# Side-chain replacements in a minibinder against a thioesterase domain-containing protein

Our starting design is a 94-residue minibinder that lays two helices across the β-strands of its target, with the loop between them beside an arginine-bearing target loop. The target is a thioesterase domain-containing protein from Actinomycetota, and its sequence here may be a single domain.

Target sequence: MKDGNGGLSAEQLSALSRHFEEDITFSRHMGARVKDVEPGRATLYIDVEEFHMNGAGSLHGGVYASLIDNAMGLALIALVGVRTATVNLNVHFLGPVKEGRISCTAEVVHRSRRLATLEARVCNGEGELVALGTGTFRVFEQRGNPLV

Starting design: SSFFDPGLSTKERLRLLMSFFEKVDRVLPDADEEDYDAFAALFAQHANAAHDAGERLSEADLQDLYDAADQLFSGQSEADRNEVKALTRDFADN

Predicted starting complex, target first:
Amino acid sequence: MKDGNGGLSAEQLSALSRHFEEDITFSRHMGARVKDVEPGRATLYIDVEEFHMNGAGSLHGGVYASLIDNAMGLALIALVGVRTATVNLNVHFLGPVKEGRISCTAEVVHRSRRLATLEARVCNGEGELVALGTGTFRVFEQRGNPLV
Amino acid sequence: SSFFDPGLSTKERLRLLMSFFEKVDRVLPDADEEDYDAFAALFAQHANAAHDAGERLSEADLQDLYDAADQLFSGQSEADRNEVKALTRDFADN
């Protein structure tokens, strides 16, 4: 049963954001924070630090991909209220990052009973686009609370 | 519109991809979830790679997808697998 026109309530979105930032070890290690989440859209950010860098002193490609994947997952869970899993990610690396904040906004483009497609944009602190992502995610059939 | 049309936005391309997956779902409503997901992942990989190269799906791409349909949906009827292959060809051509 969906809430309203679908998606999580404001209270559930707040709980989801806290869970992502505080309870998920990978998110905490990466330093990922939630700027905004609503059904079908989420914005995450990190403040770039030395441990995010590759051997050449630029942001590691895996950090872009991880941020994209997490933002997509959060956007989709916020919309569907059930467990999801990544099926495919396609990432275009458009520019290097050496410092500052990067943010990633992900948006659900379309969903079906089994799958959803998403897009994501990663921008640096100056608003310049530094990566693009597309993704396909599985939507599980689930009975019960998706946050647990 | 064609998924491979260079004038399409990312959002429109993703809607076309999902439309294809919905057609496959209608042909194979009882397909195992993991097999359906594996086919969807492989299909998206081929379609995105071709698009990123400025190309359409090649005959080699199509053969890989046909082989995948035969393998992943081996528990479904030959007619249904052939319909999935026909949908795949239609996506590539249109």
């Amino acid at each position: 049963m969906k809430d309203g026109n679908g998606g999580l309530s404001a209270e559930q979105l707040s709980a989801l954001s806290r869970h992502f930032e505080e309870d998920i070890t990978f998110s905490r290690h990466m330093g990922a924070r939630v700027k905004d989440v609503e059904p079908g859209r989420a914005t995450l950010y990190i403040d770039v630090e030395e441990f995010h860098m590759n051997g050449a002193g630029s942001l590691h490609g895996g950090v872009y991909a991880s941020l994209i994947d997490n933002a997509m997952g959060l956007a989709l869970i916020a919309l569907v209220g059930v467990r999801t899993a990544t099926v495919n990610l396609n990432v275009h690396f458009l520019g290097p990052v050496k410092e500052g904040r990067i943010s990633c906004t992900a948006e659900v483009v379309h969903r079906s009973r089994r799958l959803a497609t998403l897009e994501a944009r990663v921008c640096n602190g100056e608003g310049e686009l530094v990566a693009l992502g597309t993704g396909t995610f599985r939507v599980f059939e689930q009975r019960g609370n998706p946050l647990v | 519109s064609s998924f491979f049309d260079p004038g399409l936005s990312t959002k429109e391309r993703l809607r076309l991809l999902m439309s294809f997956f919905e057609k496959v779902d209608r042909v194979l409503p009882d397909a195992d979830e993991e097999d359906y997901d594996a086919f969807a992942a492989l299909f998206a990989q081929h379609a995105n790679a071709a698009h990123d190269a400025g190309e359409r799906l090649s005959e080699a791409d199509l053969q890989d997808l046909y082989d995948a349909a035969d393998q992943l949906f081996s528990g479904q009827s030959e007619a249904d697998r052939n319909e999935v292959k026909a949908l795949t060809r239609d996506f590539a051509d249109n």

Every structure and every verdict on binding here comes from computation, not from measurement.

On binder helix 1, K11 forms salt bridges with target E107 and E119, while L14, M18 and F21 cover a patch that includes target V109, L115 and T117. Binder D25 pairs with target R113 and R114, which also hydrogen-bond to the backbone of the binder's loop. On helix 2, E33 and D37 pair with target R138, Y36 rests against target R114 and L115, and A44, N48 and D52 line up along target N88, N90 and H92.

Each step makes replacements in the template, meaning the best binder so far, and is judged against it.

## D32L

Should we expect D32L to boost binding? No, a steep decline is predicted. In the template, this loop aspartate only grazes target R114, and the leucine variant cannot be placed reliably on the target. Losing an acid near arginines, or disturbing the loop, might matter, but so faint a contact does not explain so large a loss. We keep D32.

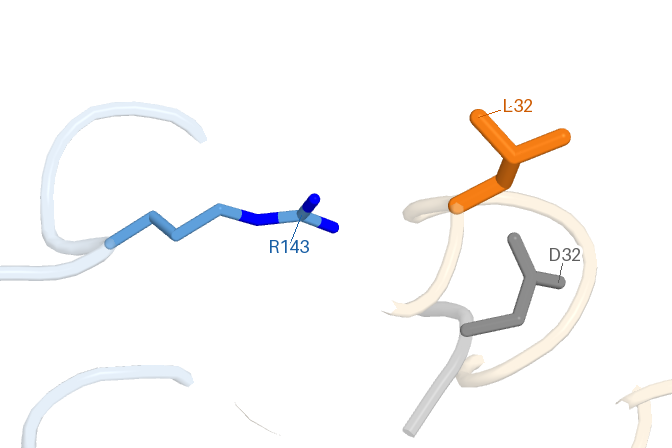
D32L is shown near target R143, with the old side chain in gray, the new one in orange and the target in blue. In every panel, a dashed line is a polar contact in that particular model; the description keeps to bonds found in a majority of the models.

## A44S

Would you expect A44S to destabilise the complex? Yes, the complex is predicted to be less stable. A44, on helix 2, sits against target N88, whereas the serine variant yields no trustworthy pose. A hydroxyl in a covered spot may give up water without finding a good partner. The template stands.

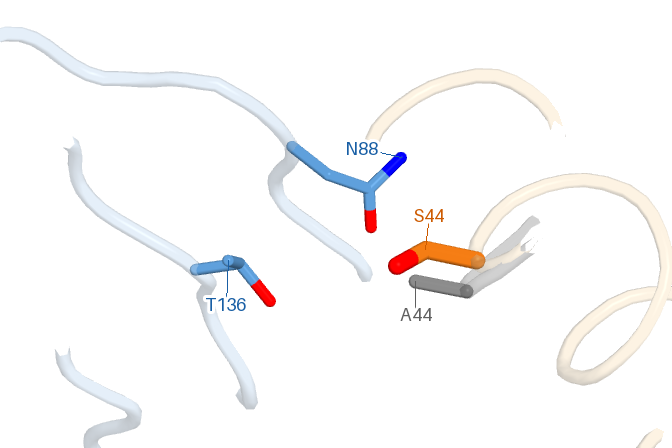
A44S is shown with target N88 and T136.

## E33D

Could you tell me whether E33D is likely to hurt the interaction? It is actually predicted to help a great deal. E33, early in helix 2, lies against target R138 and forms a salt bridge with it. Aspartate keeps those contacts and adds a salt bridge to target R114. The charge is unchanged, so the shorter side chain presumably positions it better between the arginines. E33D enters the template.

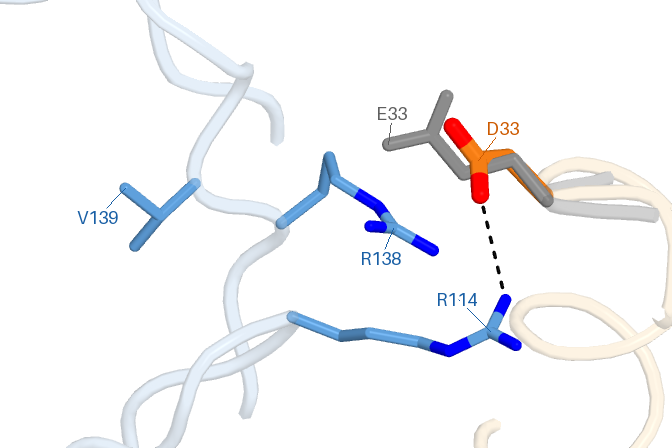
E33D is shown with target R114, R138 and V139.

## D25L/D32E

Would D25L/D32E be preferred over the template? No, the template is predicted to bind far better, and the variant has no dependable pose. Leucine cannot make the salt bridges from helix 1 that D25 forms with target R113 and R114. D32E preserves the charge of a loop residue that hardly reaches target R114. The lost salt bridges are the natural suspect, though this step cannot separate the replacements. Neither is kept.

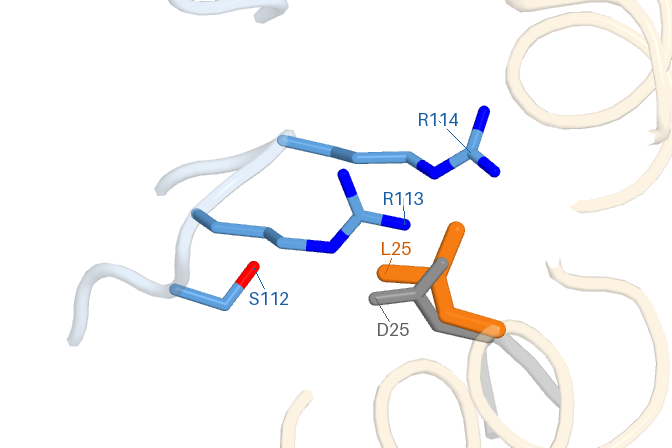
D25L, laid onto the earlier design's pose, is shown with target S112, R113 and R114.

## D37V/A41G

Should we expect stronger binding from D37V/A41G? Yes, a boost is predicted. On helix 2, V37 gives up the aspartate's salt bridge to target R138 but still lies against that arginine and target V87. A41 also rested on target V87, while glycine only brushes it and target N88.

Valine may suit the nonpolar surface offered by a valine and an arginine's stem, and glycine may leave the helix room to settle, but neither can be credited alone. Both join the template, even though binder D33 now comes close to the like charge of target E141.

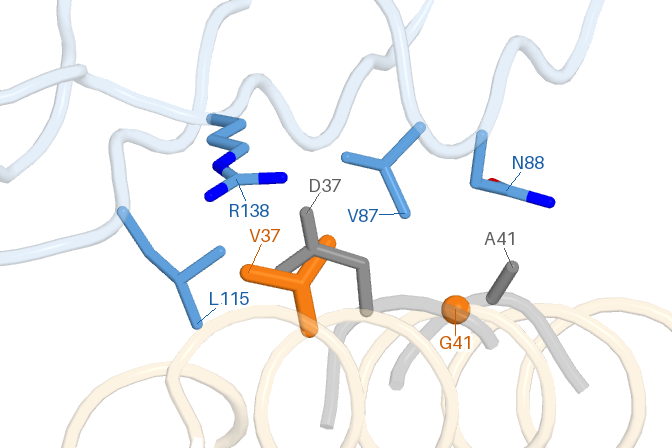
D37V/A41G is shown with target V87, N88, L115 and R138.

## L17V/D25E

Would you expect L17V/D25E to destabilise the complex? Yes, and the predicted loss is large. On helix 1, L17 skims target T136, and valine makes no lasting contact. E25 retains the salt bridges to target R113 and R114 and also leans on the latter, while binder M18 shifts from target S112 toward T117. These contacts do not readily explain the loss. The longer acid may displace the helix, or the β-branched valine may weaken it. We keep the template.

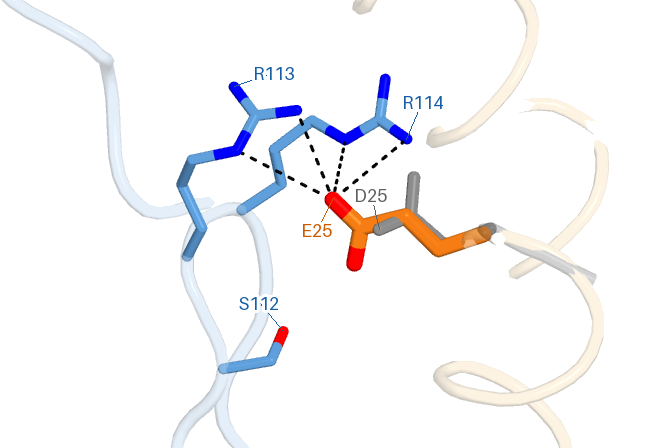
D25E is shown with target S112, R113 and R114.

## K11R/A44V

Is K11R/A44V likely to hurt the interaction? No, the prediction is that it helps. In the current template, K11 on helix 1 forms a salt bridge only with target E107. Arginine bridges to both E107 and E119 of the target, plausibly because its broad guanidinium group can span them, and still lies against target V109. On helix 2, V44 meets target N88 as alanine did, with more nonpolar bulk. Either replacement could supply the gain, and both are carried forward.

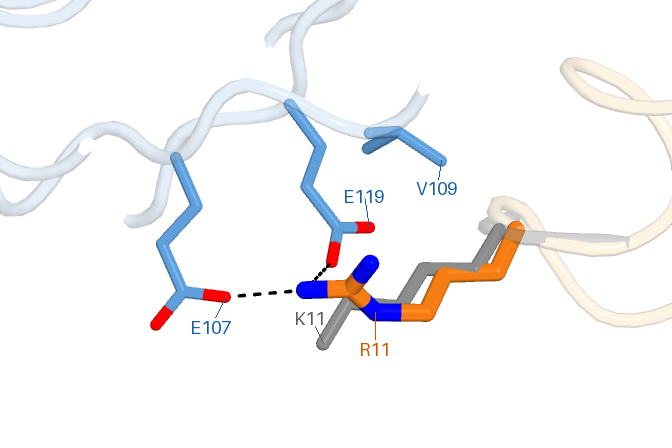
K11R is shown with target E107, V109 and E119.

## T10K/L14E

Would T10K/L14E engage the target better than the template? No, the template is predicted to bind far better, and no reliable pose emerges for the variant. On helix 1, T10 only skirts target E119 and T134, but L14 nestles against target V109, T117 and T134. Burying a carboxylate in place of that leucine is probably costly, although the lysine may contribute too. Both are set aside.

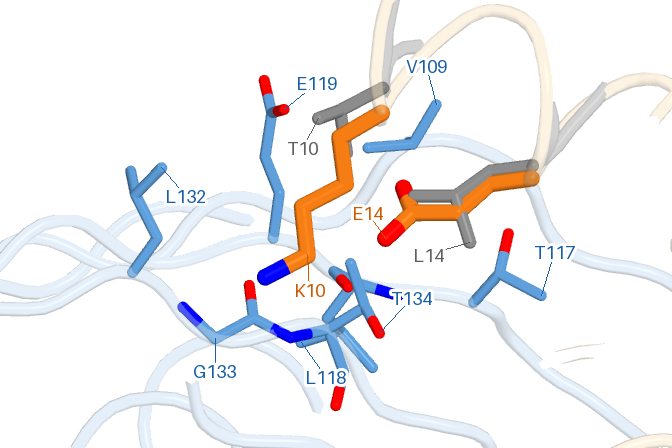
T10K/L14E, laid onto the earlier design's pose, is shown with target residues including V109, T117, E119 and T134.

## D32V

Should we expect D32V to boost binding? No, expect essentially no change. Valine, like aspartate, only grazes target R114, and nearby binder E34 now lies against target R138. In this template, then, the loop seems not to need a charge at position 32. That cautions us against blaming lost charge alone for D32L, which was tried on the starting design. D32 stays.

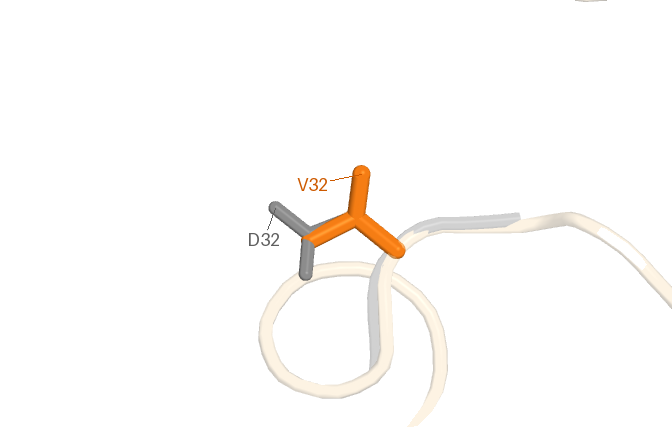
D32V is shown with no target residue close enough to draw.

## R15Q/N48T

Would you expect R15Q/N48T to make the complex less stable? Yes, that is the prediction. R15, on helix 1, rests against target H110, whereas glutamine merely brushes target V109. N48, on helix 2, hydrogen-bonds to target N88 and lies against target N90, which the shorter threonine scarcely reaches. Each helix seems to lose some hold, and we cannot divide the cost between them. The template is unchanged.

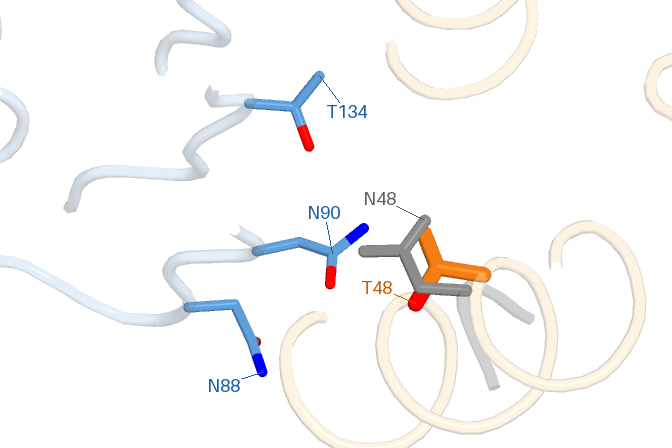
N48T is shown with target N88, N90 and T134.

## A31E

Can you say whether A31E is likely to hurt the interaction? It is predicted to leave it about the same. This loop residue hydrogen-bonds to target R114 through its backbone, which glutamate does just as alanine did. The added carboxylate finds no salt bridge, suggesting that an acid near the arginines is of little use unless it is positioned to meet them. We keep A31.

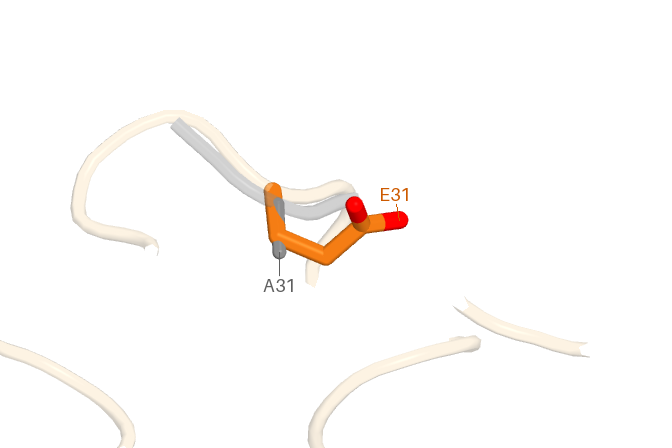
A31E is shown with no target residue near enough to include.

## F21D

Would the F21D variant be preferred over the template? No, the template is predicted to bind better. The ring of F21, on helix 1, covers target L115. Aspartate trades that for a hydrogen bond to target S112, and binder Y36 also loses touch with target L115. The new polar contact apparently fails to repay the lost hydrophobic packing, so F21 remains.

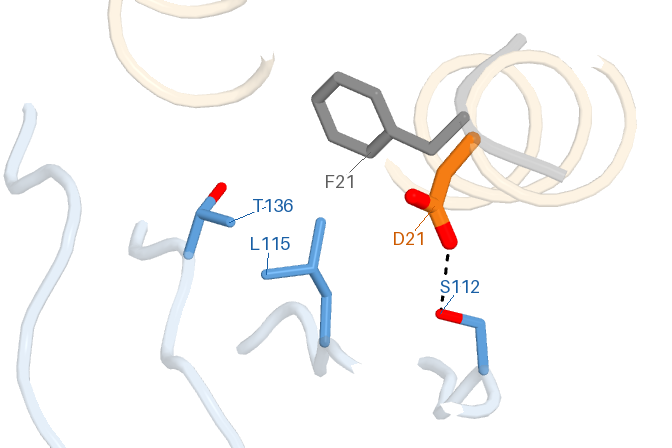
F21D is shown with target S112, L115 and T136.

## M18V

Should we expect M18V to improve binding? No, expect a sharp decline. From helix 1, the long, flexible methionine spreads across target H110, R111, S112, L115 and A116. Valine reaches only target H110 and T117. Both side chains are hydrophobic, so reach and shape probably make the difference: a short, branched residue cannot fill the same space. M18 stays.

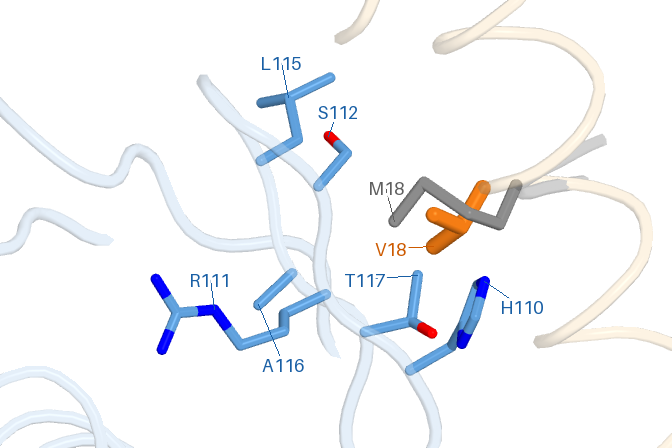
M18V is shown with target H110, R111, S112, L115, A116 and T117.

## T10I

Would you expect T10I to destabilise the complex? No, its predicted stability stays about the same. Threonine makes only glancing contact with target E119 and T134, while isoleucine settles against target E119 and L132. The added packing brings no evident benefit, perhaps because this end of helix 1 lies at the rim of the interface. We retain T10.

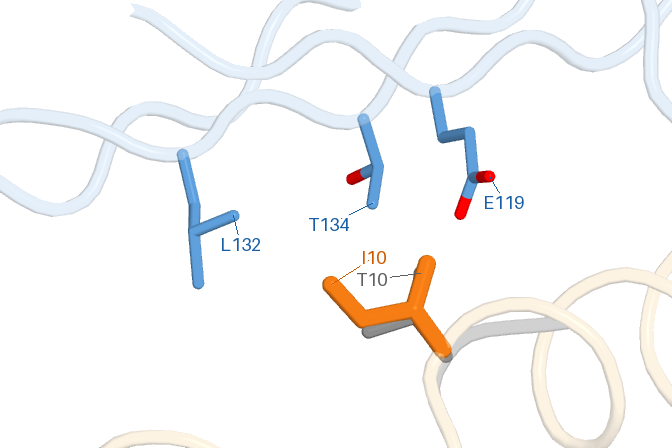
T10I is shown with target E119, L132 and T134.

## A40Y/D52N

Is A40Y/D52N likely to hurt the interaction? Yes, it is predicted to hurt badly. On helix 2, A40 hardly reaches target L115, whereas tyrosine lies against target V87, L115 and T136 and hydrogen-bonds to the last. Further along, D52 hydrogen-bonds to target N90 and H92, but asparagine holds no persistent contact.

Binder F21 also leaves target L115, and binder V44 leaves target N88. The bulky ring may crowd out its neighbours, the neutral amide may release the far end of the helix, or both may happen. Neither replacement is adopted.

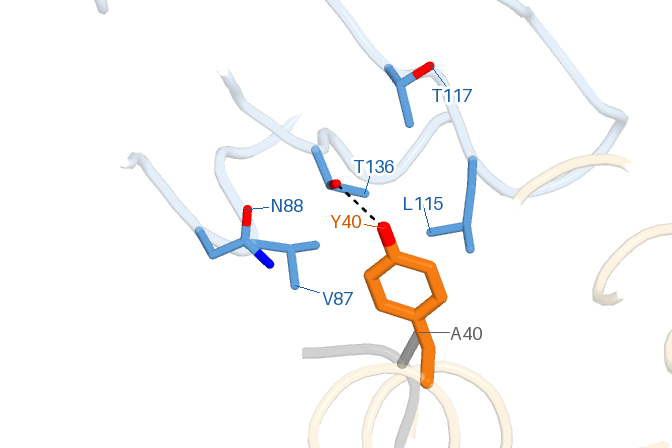
A40Y is shown with target V87, N88, L115, T117 and T136.

## P29R/Y36V

Would you prefer P29R/Y36V to the template for engaging the target? The predictions favor the template by a wide margin. In the loop, P29 just skims target R113, while R29 makes backbone hydrogen bonds to target R113 and R114. On helix 2, Y36 spans target R114 and L115, but valine reaches only the arginine. Uncovering the leucine could be costly, as could swapping a rigid proline for a positive charge beside arginines. We keep both original residues.

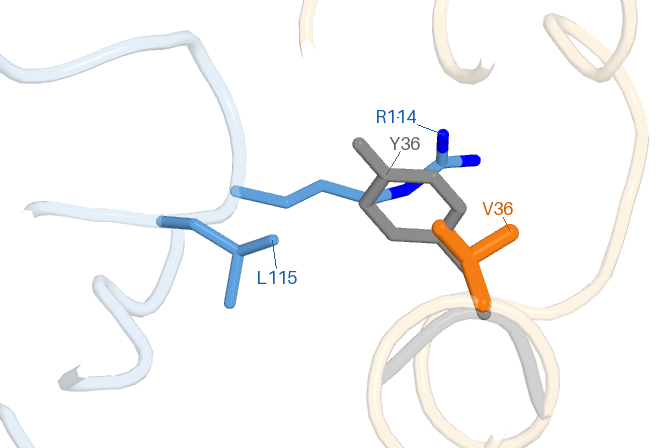
Y36V is shown with target R114 and L115.

## L17H

Should we expect L17H to boost binding? No, a decline is predicted. Neither side chain keeps up a contact with the target, so direct contacts do not explain the result. Binder L14, F21 and E22 all alter their contacts, hinting that the more polar histidine changes how helix 1 sits. L17 stays.

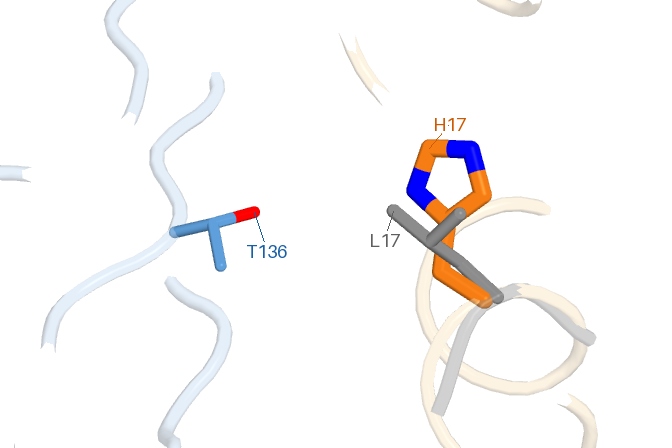
L17H is shown with target T136.

## The resulting design

The overall best is K11R/E33D/D37V/A41G/A44V. It is predicted to bind far better than the starting design, and its interface is modelled with confidence.

Final design: SSFFDPGLSTRERLRLLMSFFEKVDRVLPDADDEDYVAFAGLFVQHANAAHDAGERLSEADLQDLYDAADQLFSGQSEADRNEVKALTRDFADN

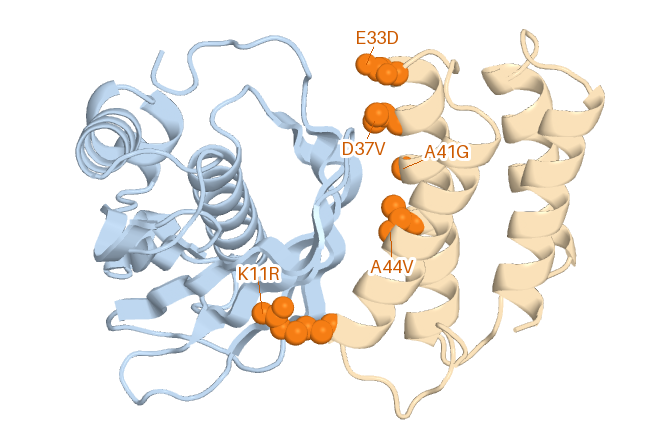
The whole final complex is shown with the target in pale blue, the binder in pale orange and the side chains that differ from the start as orange spheres.

## What does this target want from a binder?

The predictions favor a hydrophobic centre with enough reach: binder L14 against target V109, T117 and T134, a long M18 between target H110 and A116, and aromatic F21 and Y36 over target L115.

Around that centre, they favor well-placed complementary charges. Binder R11 faces target E107 and E119, D25 pairs with target R113 and R114, and the loop backbone at position 31 hydrogen-bonds to target R114. Aspartate at 33 is the only replacement with a predicted benefit shown on its own. In the final model it pairs with target R114, while binder E34 takes target R138.

Along helix 2, the favored design has compact nonpolar side chains, V37 by target V87 and V44 by target N88, though each arrived with another replacement. Beyond them come hydrogen-bonding side chains, N48 for target N88 and D52 for target N90 and H92.

The predictions argue against acids in the hydrophobic centre, a short branched residue at 18, serine at 44, histidine at 17 and leucine at 32. Paired replacements also counsel caution about altering D25 or D52, shortening R15, Y36 or N48, and adding bulk at 40. At the rim, extra packing at 10 or an unpaired acid at 31 is tolerated but brings no predicted gain.